# Shaping a minibinder against the PH domain of Rho guanine nucleotide exchange factor 2

The target is the pleckstrin homology (PH) domain of human Rho guanine nucleotide exchange factor 2.

Target sequence: KLIHDGCLLWKTATGRFKDVLVLLMTDVLVFLQEKDQKYIFPTLDKPSVVSLQNLIVRDIANQEKGMFLISAAPPEMYEVHTASRDDRSTWIRVIQQSVR

Its binding site combined a hydrophobic patch (L2, L23, M25, V28) with an exposed strand edge running from K38 and Y39 to the loop residue F41. The binder, a 76-residue miniprotein, met this surface with its first two helices, its first strand and nearby residues.

Starting binder: PRARLRRLRAADFDSEDVARDLVAYARWAEGRPSTLEVFENPDGTRTWRLTDEETGEELTFVYDRNGRRIAARRRQ

Computed backbone of the complex, before any changes:
Amino acid sequence: KLIHDGCLLWKTATGRFKDVLVLLMTDVLVFLQEKDQKYIFPTLDKPSVVSLQNLIVRDIANQEKGMFLISAAPPEMYEVHTASRDDRSTWIRVIQQSVR
Amino acid sequence: PRARLRRLRAADFDSEDVARDLVAYARWAEGRPSTLEVFENPDGTRTWRLTDEETGEELTFVYDRNGRRIAARRRQ
């Protein structure tokens, strides 16, 4: 079941930002890239499916559009940026509600 | 009449089959360069075609207009 979706910026290991479509499902987050009406499951620098189990979400104190997703499965940290502070607040809320 | 590429829509995931299959596709695609194409067929069904870009392997799934999966095929 899809709970929430949106376009976010994924910060890669080189510091570059890539547009991703993020799907919040009942038990996972799924990241996709859209290109020419096709969808790519990104193999950027980290896995594109993240379990909500034990996922921690934190805002980035001095970057109002930034948040960290601290994942246990896979054991990775994702930095993603939203379009606005309000969008960030919404994403944090819906993710935290779905984790519990 | 031909199948037409279209975008994923939030309403597509009202179907439990479609939502579950997306997650399965994403897990299948981990570690491989793959592409998902979504087609709307003239008869109202939808086709999802997942292609492994290195091997050319294709997975094709067909959903009826209510989002129930009615066919699945693998082609190498």
């Amino acid at each position: 079941k899809l709970i929430h979706d949106g376009c976010l910026l994924w910060k890669t290991a080189t510091g570059r930002f890539k547009d991703v479509l993020v799907l919040l499902m009942t038990d996972v987050l799924v990241f996709l890239q859209e290109k020419d009406q096709k969808y790519i499951f990104p193999t950027l620098d980290k896995p594109s499916v993240v379990s909500l189990q034990n996922l921690i979400v934190r805002d980035i104190a001095n970057q109002e559009k930034g948040m960290f997703l601290i994942s246990a499965a896979p054991p990775e940290m994702y930095e993603v940026h939203t379009a606005s502070r309000d969008d960030r607040s919404t994403w944090i809320r819906v993710i935290q509600q779905s984790v519990r | 009449p031909r199948a037409r590429l279209r975008r994923l829509r939030a309403a597509d995931f009202d179907s439990e089959d479609v939502a579950r299959d997306l997650v399965a596709y994403a897990r299948w695609a981990e570690g491989r360069p793959s592409t998902l194409e979504v087609f709307e067929n003239p008869d109202g069904t939808r086709t999802w075609r997942l292609t492994d870009e290195e091997t050319g392997e294709e997975l094709t799934f067909v959903y009826d207009r209510n989002g129930r999966r009615i066919a699945a095929r693998r082609r190498q």

The structures and binding outcomes here are all computed predictions, with no measured affinities behind them. Each design was built on, and compared with, the best so far, called the parent. Changes always refer to binder residues.

## The hydrophobic patch and the strand edge

The first design made F13R in helix 1, where the phenylalanine had rested against target L2, L23 and M25. Predicted affinity fell sharply, and the complex could not be modelled with confidence. A charged group was probably a poor substitute for a ring among three nonpolar side chains.

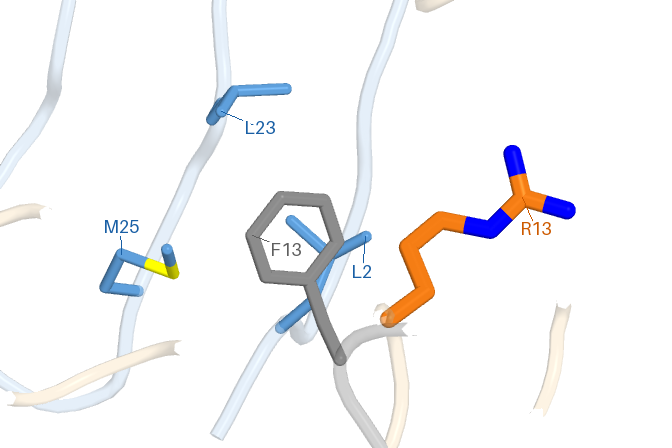
F13R overlaid on the parent's pose near target L2, L23 and M25, with the old side chain gray, the new one orange and target residues blue. Here and below, any dashes link polar atoms that lie close in one sampled model; the text counts only contacts that most of the models share.

Next came V23L in helix 2 and E37H in strand 1. The valine had touched target V28, and the glutamate had formed a salt bridge with target K38. This design ranked far lower. The leucine reached target M25 as well, while binder F13 lost hold of it, and the histidine touched K38 without a salt bridge. Crowding, the lost charge pair or both may have been responsible.

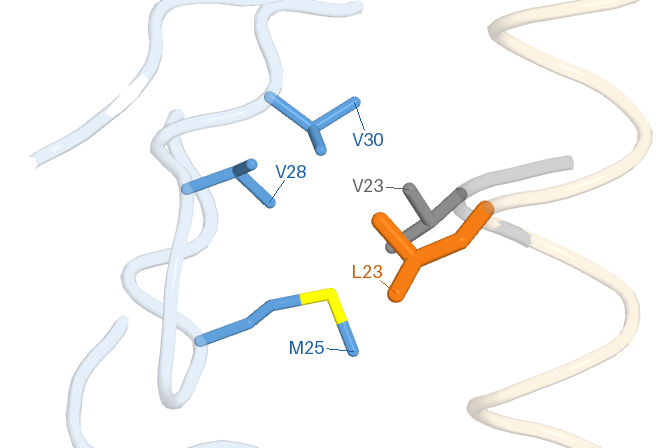
V23L beside target M25, V28 and V30.

Y25F altered a helix 2 ring lying against target F41, while V38I altered a strand 1 residue with no steady target contact. The pair was predicted to bind more tightly and became the parent. The phenylalanine stayed on F41, and the isoleucine reached target Y39. Both changes added hydrophobic character near aromatic rings, though their contributions could not be separated.

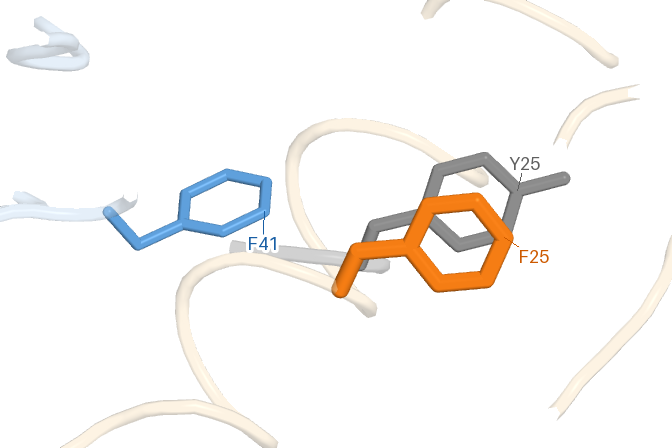
Y25F beside target F41.

## The N-terminal loop

R7G was combined with E37H, replacing the salt-bridge partners of target E34 and K38, respectively. The design ranked lower. Glycine only grazed target Y39, and histidine again touched K38 without pairing charges. Losing both bridges was a plausible cause.

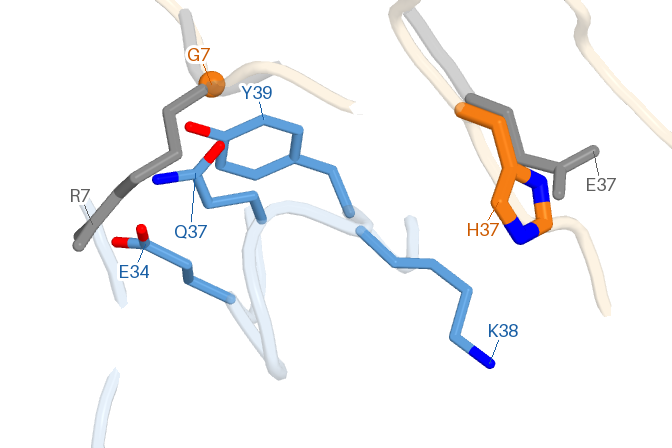
R7G and E37H near target E34, Q37, K38 and Y39.

L8R replaced a leucine that had lain against target Y39 and hydrogen-bonded to it through the backbone. Binding was predicted to be weaker. The arginine found no steady partner, and binder E37 lost its salt bridge. Binder R9 gained one with target D5, but this apparently did not make up for the lost grip on Y39.

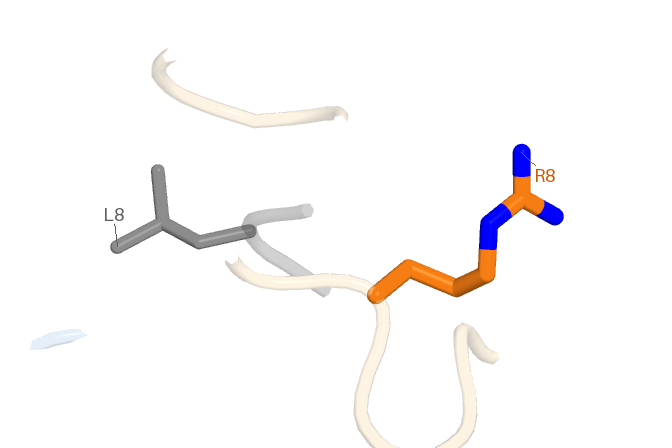
L8R, with the old binder overlaid on the new pose and no target residue close enough to draw.

## Around target M25 and F41

A19R changed a helix 2 alanine that barely reached target K1 and M25. It came with L50F in strand 2, where the leucine had touched target F41. Predicted affinity rose, and both changes were carried forward. The arginine packed against K1 and M25, perhaps because its long chain spanned a gap, whereas the phenylalanine made no steady target contact. Binder S34 also gained a backbone hydrogen bond with F41, and binder L22 shifted from F41 to target L32. Neither change could be credited alone.

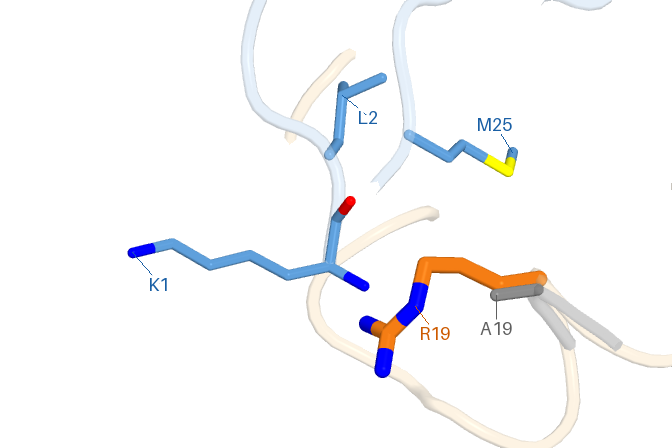
A19R beside target K1, L2 and M25.

Two strand 1 changes followed, S34V and E37Q. The serine had made that backbone bond to target F41, and the glutamate, in this parent, simply lay against target K38. The result was inferior by the score. Valine touched F41 but lost the hydrogen bond, while glutamine stayed on K38. The branched valine may have disturbed the strand pairing, although removing a negative charge near a lysine could also have mattered.

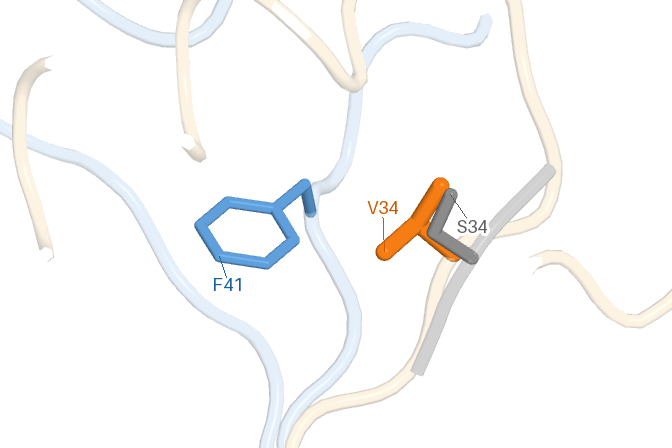
S34V beside target F41.

G31P changed a loop glycine that only brushed target P42. It was predicted to destabilize the complex. Proline barely reached target T43, and binder A29 came away from F41. Proline's restricted backbone may have bent the loop unfavorably.

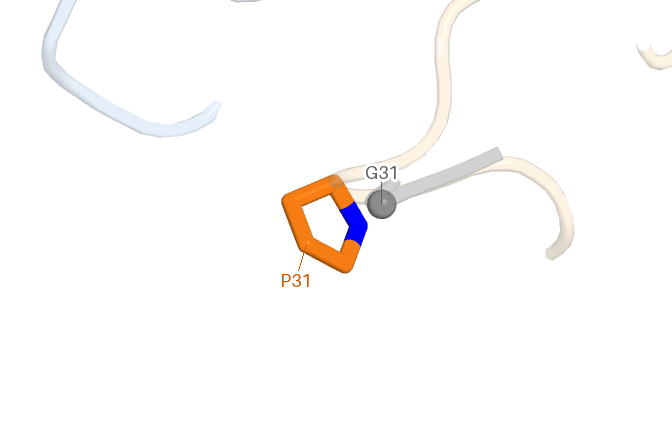
G31P, with no target residue close enough to draw.

L5E replaced a loop leucine touching target Q37. Alongside it, L36V shortened a strand 1 residue that had packed on target Y39 and paired with its backbone. This design was predicted to bind much more weakly. The glutamate hardly touched the target, and the valine kept the backbone bond but traded Y39 packing for F41. Reduced nonpolar coverage at either position could explain the loss.

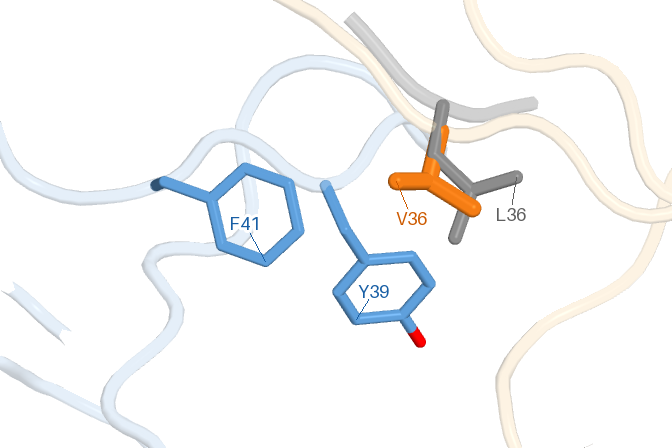
L36V beside target Y39 and F41.

R19W and E30A were tested together. The arginine had lain on target K1 and M25, and the loop glutamate on target P47. Predicted affinity was essentially unchanged, so the parent stayed. Tryptophan covered the same two residues, while alanine made no steady contact. Reach may matter more than charge at position 19, unless the two changes offset each other.

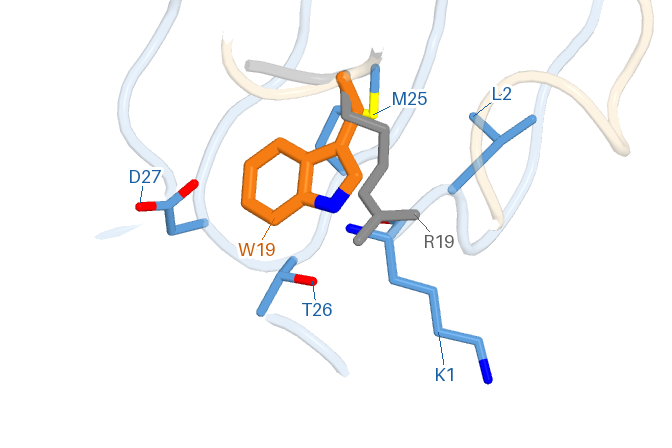
R19W near target K1, L2, M25, T26 and D27.

S34G removed the side chain of the serine whose backbone bonded to target F41. The design ranked about level and was not adopted. The bond survived, and binder L22, L36 and F50 settled onto F41 as contacts with target L32 and Y39 slipped. The serine hydroxyl seemed to contribute little.

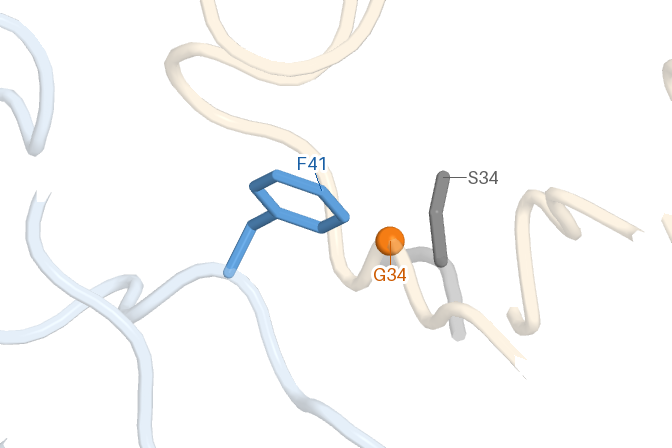
S34G beside target F41.

A29D changed a helix 2 alanine resting on target F41. Predicted affinity fell. The aspartate made no steady contact, probably because a carboxylate prefers water to the face of an aromatic ring.

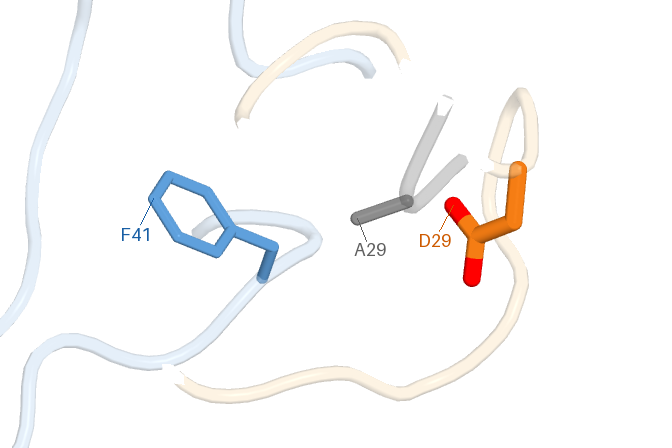
A29D beside target F41.

L22Y and A26I enlarged two helix 2 residues that had touched target L32 and F41, respectively. The design ranked far lower, and no reliable bound arrangement emerged. One or both side chains were probably too bulky for this closely fitted face.

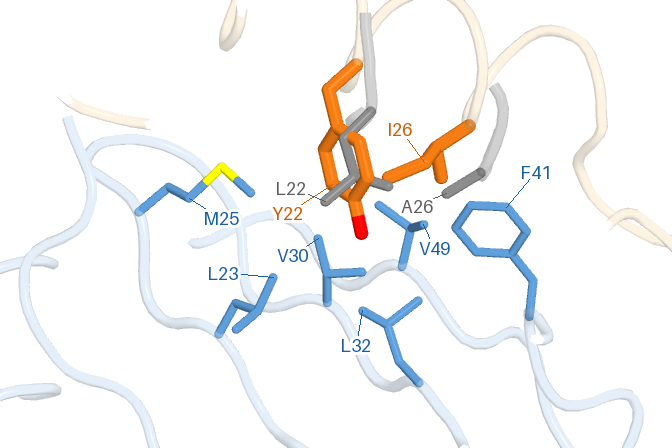
L22Y and A26I near target L23, M25, V30, L32, F41 and V49.

## Helix 1 and strand 1

F13L was paired with E37P. The phenylalanine had covered target L2, L23 and M25, and the glutamate had touched target K38. The pair was predicted to destabilize the complex severely. Leucine no longer reached M25, and although proline still touched K38, binder S34 lost its backbone bond to F41. A smaller anchor and a proline-distorted strand were both plausible causes.

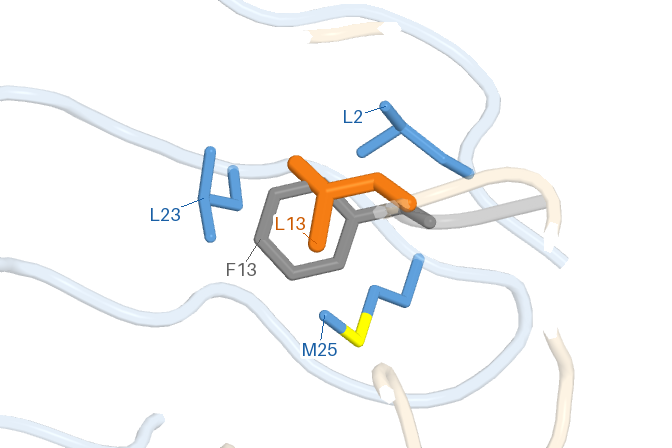
F13L beside target L2, L23 and M25.

A10W enlarged a helix 1 alanine that had scarcely touched target L2 and D5. It was predicted to bind more weakly, even though the tryptophan packed against target L2, H4 and D5. The added contacts did not explain the outcome.

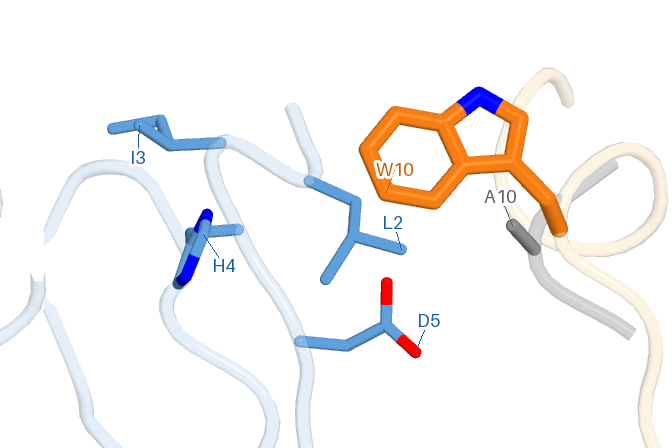
A10W near target L2, I3, H4 and D5.

L36Q changed the strand leucine that lay on target Y39 and bonded to its backbone. It was inferior by the score. Glutamine kept both interactions, but binder F13 lost target M25, and binder S34 lost its bond to F41. A polar amide likely suited these aromatic surroundings less well than leucine.

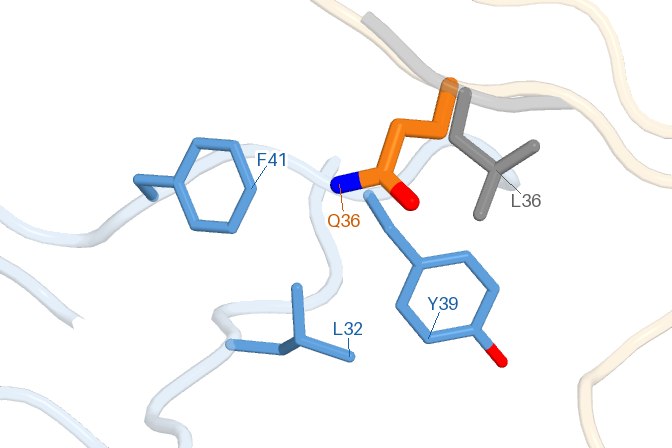
L36Q near target L32, Y39 and F41.

S34A removed just the hydroxyl from the serine paired with the backbone of target F41. It was predicted to stabilize the complex and was kept. Alanine preserved the bond and also packed against F41. Binder L22, L36 and F50 closed onto that ring, while a few contacts elsewhere lapsed. Glycine had produced much the same rearrangement without a gain, so the methyl group probably made the difference.

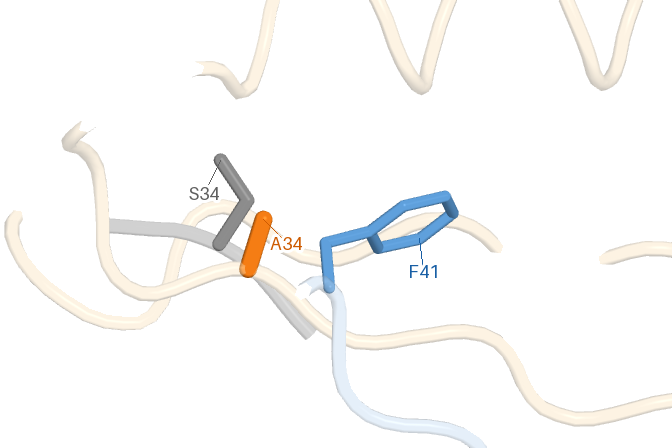
S34A beside target F41.

## What the target wants

The best design carried A19R, Y25F, S34A, V38I and L50F, and it ranked far higher than the start, with a confidently predicted interface.

Final binder: PRARLRRLRAADFDSEDVRRDLVAFARWAEGRPATLEIFENPDGTRTWRFTDEETGEELTFVYDRNGRRIAARRRQ

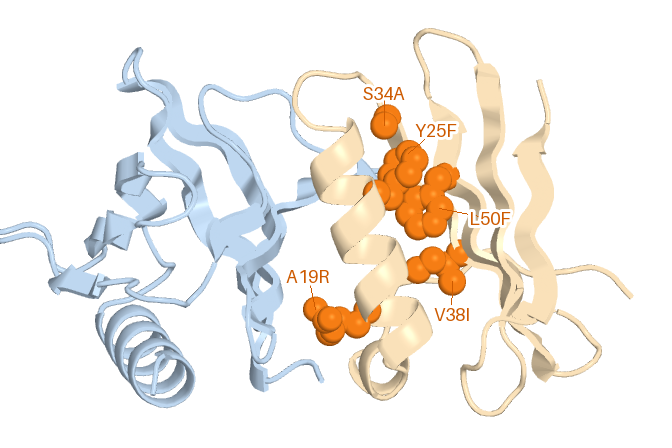
The whole final complex, with the target pale blue, the binder pale orange and side chains that differ from the start as orange spheres.

The predictions favor a close, nonpolar enclosure of target F41, formed by binder L22, F25, A26, A29, A34, L36 and F50. Positions 26, 29 and 34 appear to need small side chains, with alanine the best tested. Backbone hydrogen bonds from binder A34 and L36 to target F41 and Y39 hold the strand edge, and leucines at binder positions 8 and 36 cover Y39.

On the hydrophobic patch, the predictions favor phenylalanine at binder position 13 and a long side chain at 19, where arginine lay on target M25 and formed a salt bridge with target D27 in the final model. Binder R7 and E37, facing target E34 and K38, seem worth keeping, although they were never changed alone.

The models argue against charged or polar groups at binder positions 8, 13, 29 and 36, extra bulk at the 22 and 26 pair or at 10, and proline in the loop at 31 or, less certainly, in the pairing strand.